# Designing a minibinder against a thioredoxin family protein

The target, a thioredoxin family protein from a Syntrophomonadaceae bacterium (possibly one domain of it): MGQEKILVEVYDGIAGGCSSCAGCSAQGDCGPGVSPAEATAELAKELTQSFGAGVEVQFIDTKDQGIQEYAQLWPLLRNGYQFPFVFIGGRPRMAGGIHIEKIKEFIGEFTVNQQ

The starting 94-residue binder: SKKEERERNFLKFIMEDLRIIYEKLKERGLEKIAEKILKLFKIDPKDVKKILEAIKEIIEDFEKNAGDENKDILYQLKQIYLFLAAFYRKLAAN

The two are predicted to dock like this:
Amino acid sequence: MGQEKILVEVYDGIAGGCSSCAGCSAQGDCGPGVSPAEATAELAKELTQSFGAGVEVQFIDTKDQGIQEYAQLWPLLRNGYQFPFVFIGGRPRMAGGIHIEKIKEFIGEFTVNQQ
Amino acid sequence: SKKEERERNFLKFIMEDLRIIYEKLKERGLEKIAEKILKLFKIDPKDVKKILEAIKEIIEDFEKNAGDENKDILYQLKQIYLFLAAFYRKLAAN
Repeated sequence: MGQEKILVEVYDGIAGGCSSCAGCSAQGDCGPGVSPAEATAELAKELTQSFGAGVEVQFIDTKDQGIQEYAQLWPLLRNGYQFPFVFIGGRPRMAGGIHIEKIKEFIGEFTVNQQ
Repeated sequence: SKKEERERNFLKFIMEDLRIIYEKLKERGLEKIAEKILKLFKIDPKDVKKILEAIKEIIEDFEKNAGDENKDILYQLKQIYLFLAAFYRKLAAN
């Protein structure tokens, strides 16, 4: 079969509100829970299990490199969307969380439509 | 270089966001805070530390004096501060 891989990119970055609000725990990563990196590893495991070599998952941590290197994120940030961001096939599909079952549904529909 | 071009474009993006915030503040009648934003445009864009200090003071004034109905603007300004601070930390590391 051809080299048809669906690229899933997960961007992590500086969470808003949490760094400027003492005692605020409404912003995802502030409390006990799964970090975006851990969630992406779980996503990669689930997508490999469901789709094998038909999908590739990349995790991009923008906290160290800075968002100045990722101009594709700037419009999302300007419009108030928050990390993490999920890009599928180079297009933004999800913000504010990593919803594995929805991602699996989208990829399943995407592969059916390409046949 | 392409790195310098991206950094210049990022600072331009940040300044455009500050202009948007300025216009929103004017539309909502927050003239005193809007005038403080306007003063940021007189700072040398390369003096990121000075811009950060000024934005921090504006955020503190906003928290004291703007009502809850303007928290959306406050969050936007805080996001700008965080991204610019991360950029400044990267510059200082080089």

The target site combines a helical stretch bearing W74, L77 and R78 with loops that include I14, G16, I67, Q68 and F83. The binder faces it with helices 1 and 4. All structures and changes in binding described here come from computation, not experiment. Each candidate is made from the running best, initially the starting design, and compared with it.

## Helix 1 and its surroundings

Q: What does F10->L, in binder helix 1, do?

A: It underperforms in silico, so F10 stays. The phenylalanine lies against target I67, Q68 and W74, whereas the leucine candidate cannot be reliably placed on the target. Leucine is also hydrophobic, which suggests that the ring's size or shape matters.

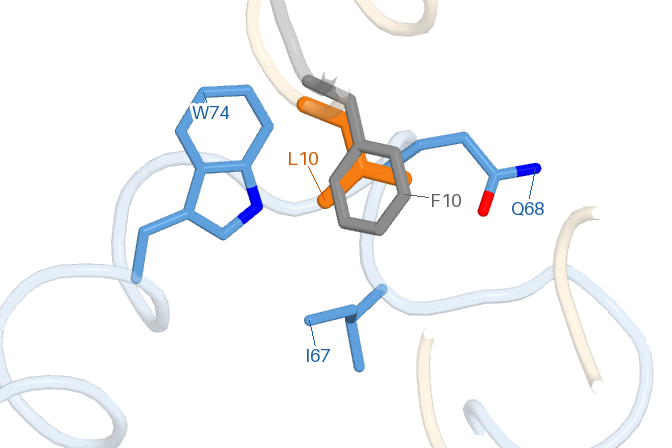
F10->L beside target I67, Q68 and W74, with the old side chain gray, the new one orange and target residues blue. Here and below, any dashes link polar atoms that lie close in one sampled model; the text goes by what most predictions agree on, which may be fewer bonds.

Q: How does R6->I, a turn earlier, fare?

A: This candidate is superior by the score and becomes the running best. R6 forms a salt bridge with target E69, while isoleucine rests on Q68 instead. Binder K90 also loses a hydrogen bond to the target D64 backbone. Nonpolar packing may be worth more here than an exposed charge pair.

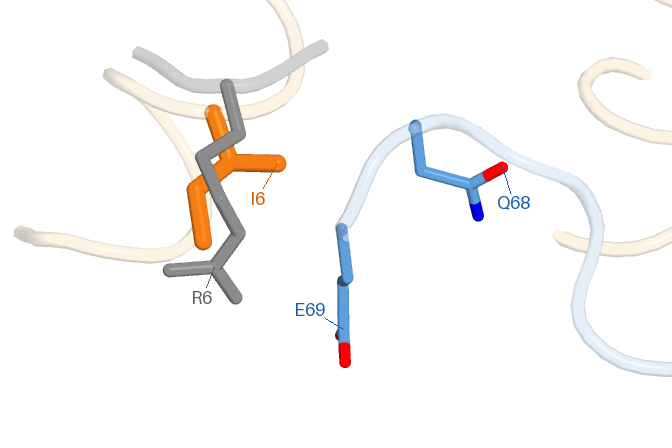
R6->I with target Q68 and E69.

Q: What follows from K24->R, farther along helix 1?

A: Predicted binding is essentially unchanged, and K24 stays. Neither side chain keeps a consistent contact with the target, so exchanging one positive charge for another probably matters little.

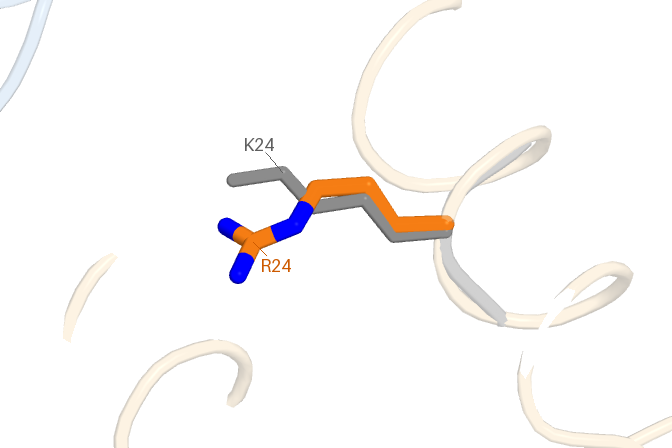
K24->R, with no target residue near enough to be drawn.

Q: What is the effect of I20->Q in helix 1?

A: It is expected to reduce affinity sharply and is dropped. I20 leans on target R78, and with glutamine no dependable binding mode emerges. Arginine has a hydrocarbon stem beneath its charged tip, which may favor a nonpolar neighbor over an amide.

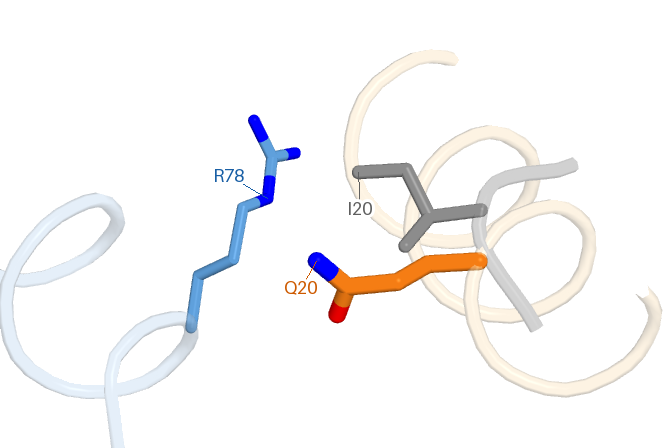
I20->Q next to target R78.

Q: How do I6->K and E16->Y in helix 1 fare with F83->W in helix 4?

A: The set is far inferior by the score and is discarded. In the running best, I6 touches target Q68, E16 pairs with target R78, and binder F83 nestles among target I67, L77 and F83. The candidate's placement is uncertain. A lost salt bridge or crowding by tryptophan could contribute, but no substitution is isolated.

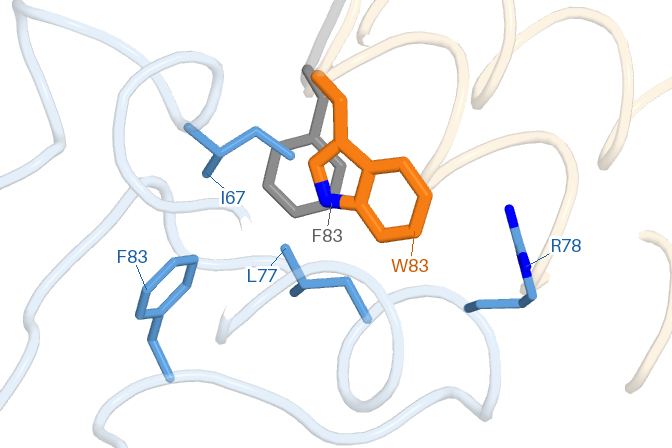
Binder F83->W among target I67, L77, R78 and F83.

Q: What happens with F13->E in helix 1?

A: It is computed to be highly unfavorable, and F13 remains. That residue lies across target W74 and R78, and its backbone hydrogen-bonds to R78. Glutamate yields no trustworthy complex. Although it might seem a natural partner for arginine, it probably cannot replace the ring's broad nonpolar face.

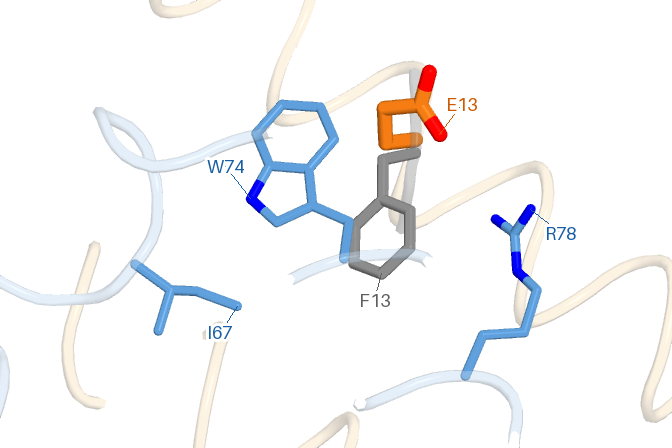
F13->E with target I67, W74 and R78.

## The face shared by helices 1 and 4

Q: What comes of combining F10->Y in helix 1 with Q76->L and F83->V in helix 4?

A: This candidate underperforms badly in silico and is set aside. Binder F10 and F83 both meet target I67 within a largely hydrophobic patch, while Q76 has no stable contact. The new arrangement is unresolved. Tyrosine adds a hydroxyl and valine could leave a gap, but the separate effects are unknown.

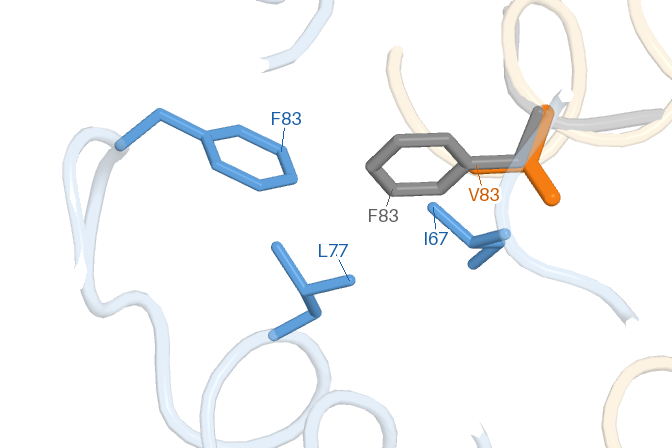
Binder F83->V facing target I67, L77 and F83.

Q: How does I20->S in helix 1 compare?

A: It is inferior by the score, leaving I20 in place. Isoleucine's contact with target R78 gives way to a complex too uncertain to interpret. Serine and glutamine differ in size but are both polar, so lost hydrophobic contact is a plausible common cause.

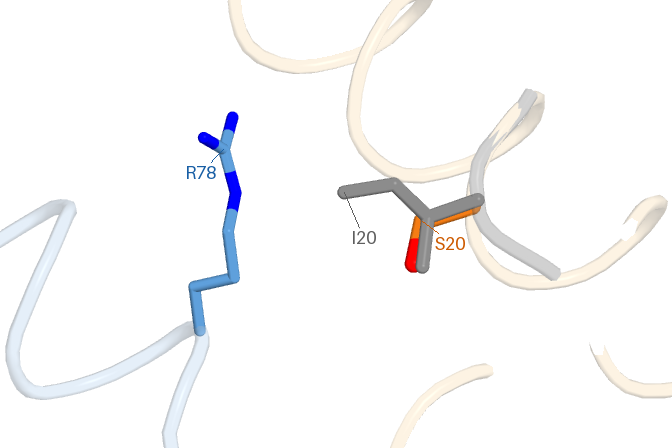
I20->S beside target R78.

Q: What does F87->V do in helix 4?

A: A large drop in affinity is expected, so F87 is retained. Its ring covers target Q68, whereas the valine candidate finds no convincing placement. Valine may be too short to reach, and its branched shape is less suited to a helix.

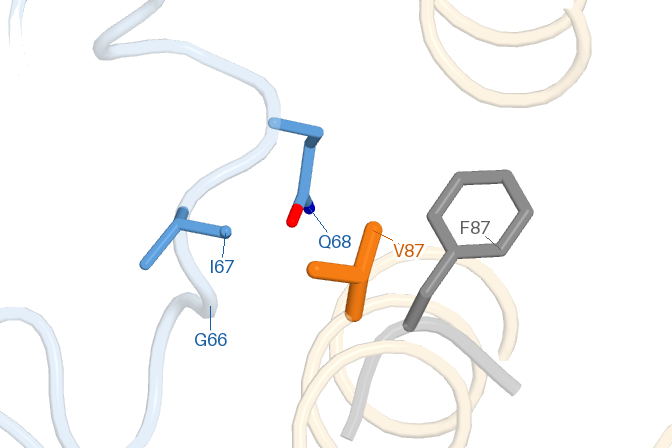
F87->V near target G66, I67 and Q68.

Q: What is the result of D17->S in helix 1?

A: It strongly outperforms the running best in silico and replaces it. D17 forms a salt bridge with target R78, which serine only grazes. Binder F13 loses its backbone hydrogen bond to R78 but gains contact with target I67 and L77, and binder Y75 reaches target G16. Removing the charge pair may let the binder settle into closer packing.

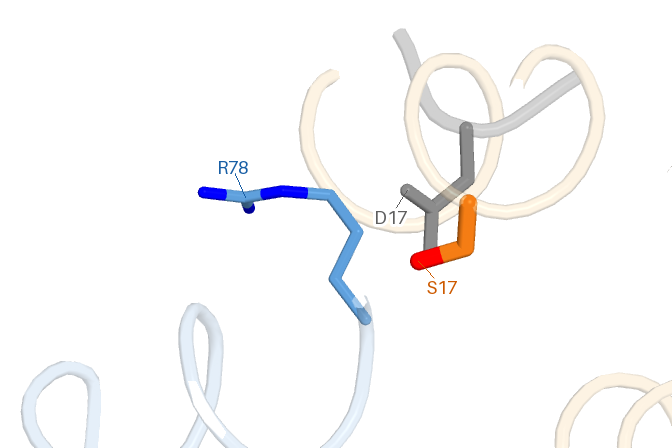
D17->S alongside target R78.

Q: How does F10->I in helix 1 turn out?

A: It is computed to be very unfavorable, and F10 is kept. The ring's fit against target I67, Q68 and W74 has no reliable counterpart with isoleucine. Together with the leucine result, this suggests that an aliphatic side chain cannot stand in for the flat ring.

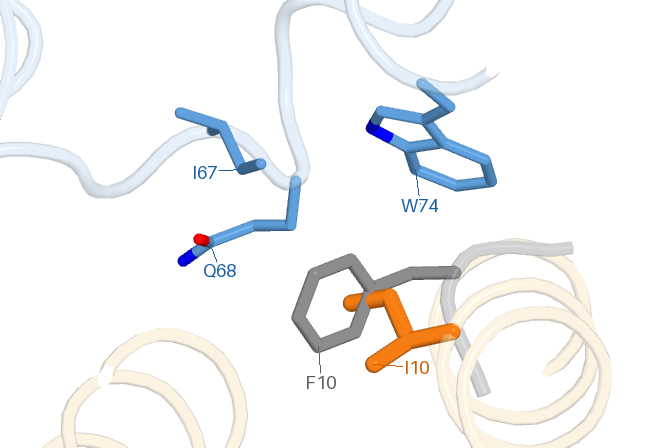
F10->I with target I67, Q68 and W74.

## The target loops and the area around R78

Q: What happens when F13->L in helix 1 joins Y75->W and Q79->E in helix 4?

A: The combination is much inferior by the score and is not adopted. Beforehand, F13 spans target I67, W74, L77 and R78, and Y75 lies on target G16 and G17. Binder Q79 hydrogen-bonds to target Q82 and the I14 backbone. The new contacts cannot be established. Glutamate lacks glutamine's hydrogen-bond donor, but either ring substitution could also be responsible.

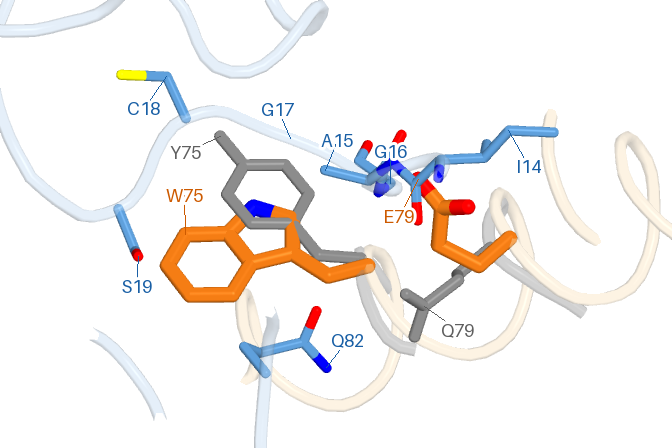
Q79->E and Y75->W beside target I14 through S19 and Q82.

Q: What do Q76->P, Q79->N and L82->M do together in helix 4?

A: They are expected to reduce affinity greatly, and none is kept. Binder position 76 extends its contact from target G80 to R78 and N79 as well. Binder N79 keeps the hydrogen bond to target Q82 but trades the backbone of I14 for those of L77 and Y81. Binder M82 merely brushes target I14 and G16, whereas L82 sits against I14.

Elsewhere, binder I6, S17 and K90 gain contacts with target E69, R78 and D64, respectively, but F13 loses target I67 and L77, and Y75 loses G16. That lost packing, or proline straining the helix, may outweigh the gains, though no single substitution can be blamed.

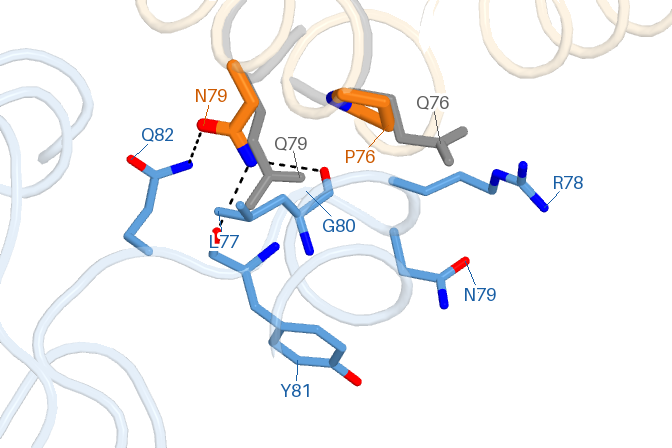
Binder Q79->N and Q76->P with target L77 through Q82.

Q: How does E16->F in helix 1 fare with L82->P and A86->E in helix 4?

A: In silico the trio underperforms severely, and the running best stands. E16 pairs with target R78, L82 contacts target I14, and A86 skims target Q68. No credible complex is predicted after the change. A lost salt bridge, a helix disrupted by proline and a crowded glutamate are all possible causes.

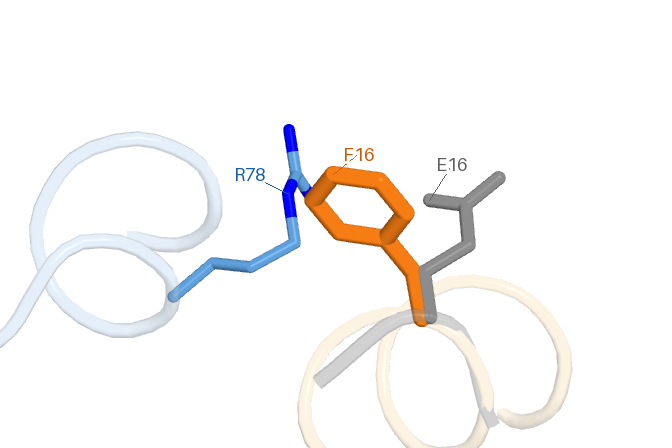
E16->F next to target R78.

Q: What does F13->Y in helix 1 change?

A: The substitution is computed to be strongly unfavorable, so F13 stays. Phenylalanine fits among target I67, W74, L77 and R78, while the tyrosine candidate's position is uncertain. Only a hydroxyl is added, suggesting, as glutamate does, that this spot tolerates polar groups poorly.

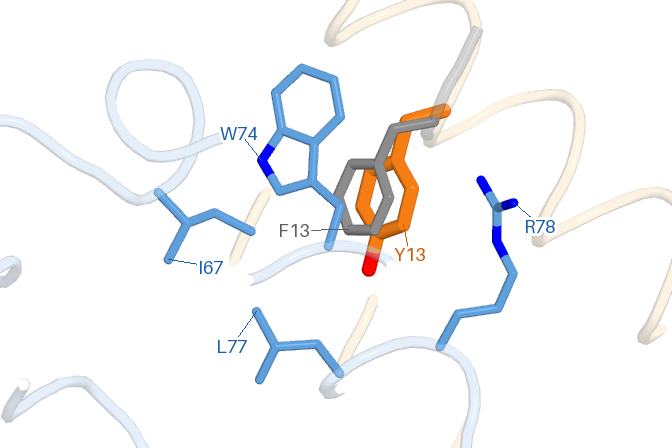
F13->Y among target I67, W74, L77 and R78.

Q: What results from N9->A, I20->V and K24->R, all in helix 1?

A: Together they are expected to enhance affinity, and all are carried forward. A9 preserves contact with target W74, and V20 with target R78. K24 by now lightly touches target N79, while R24 has no lasting contact. These contacts do not explain the gain. Alanine's preference for helices may help, and K24->R alone is neutral in an earlier design, but credit cannot be assigned.

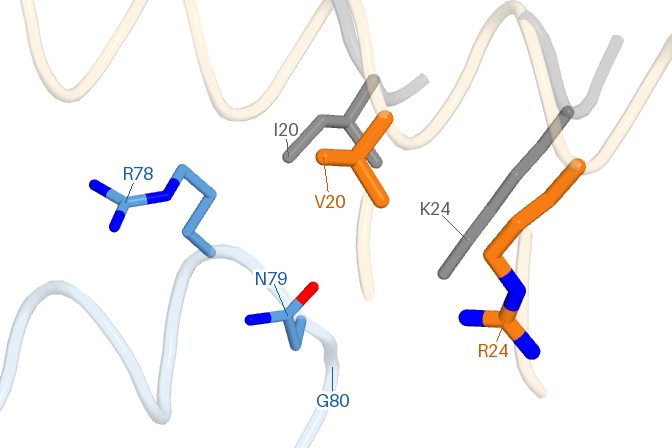
I20->V and K24->R near target R78, N79 and G80.

## The whole interface

The overall best design: SKKEEIERAFLKFIMESLRVIYERLKERGLEKIAEKILKLFKIDPKDVKKILEAIKEIIEDFEKNAGDENKDILYQLKQIYLFLAAFYRKLAAN

It carries R6->I, N9->A, D17->S, I20->V and K24->R. It is far superior to the start by the score, and its interface is predicted with confidence.

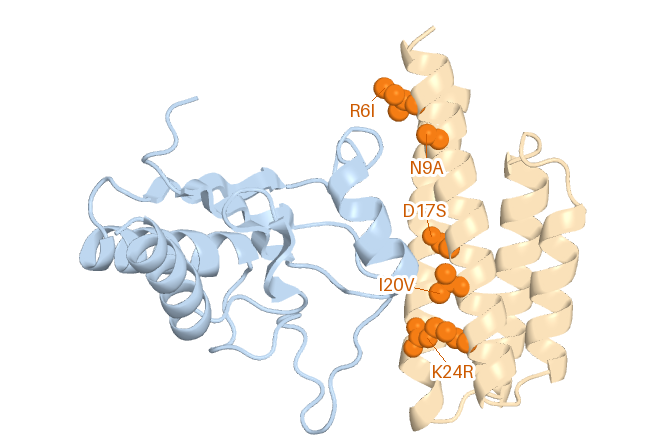
The final complex, with the target pale blue, the binder pale orange and side chains that differ from the start as orange spheres.

The predictions favor a binder with an aromatic center. Binder F10 and F13 cover the target around I67 and W74, and F87 covers Q68. Every single substitution tried at these positions is unfavorable. Binder F83 meets target I14, I67, L77 and F83, though it is varied only in combinations.

Around target R78, the favored arrangement is a nonpolar isoleucine or valine at binder position 20 and serine rather than aspartate at 17, with E16 supplying a salt bridge. Isoleucine is preferred to arginine at binder position 6, and alanine is accommodated at 9. Binder Y75, Q79 and L82 engage the target's I14 loop through packing and hydrogen bonding, although their individual importance is untested.

The predictions argue against shrinking the central rings, placing polar groups at binder positions 13 or 20 and, more tentatively, putting proline in helix 4. They also caution against keeping salt bridges for their own sake, since giving up those at positions 6 and 17 is favorable and comes with new packing in each case.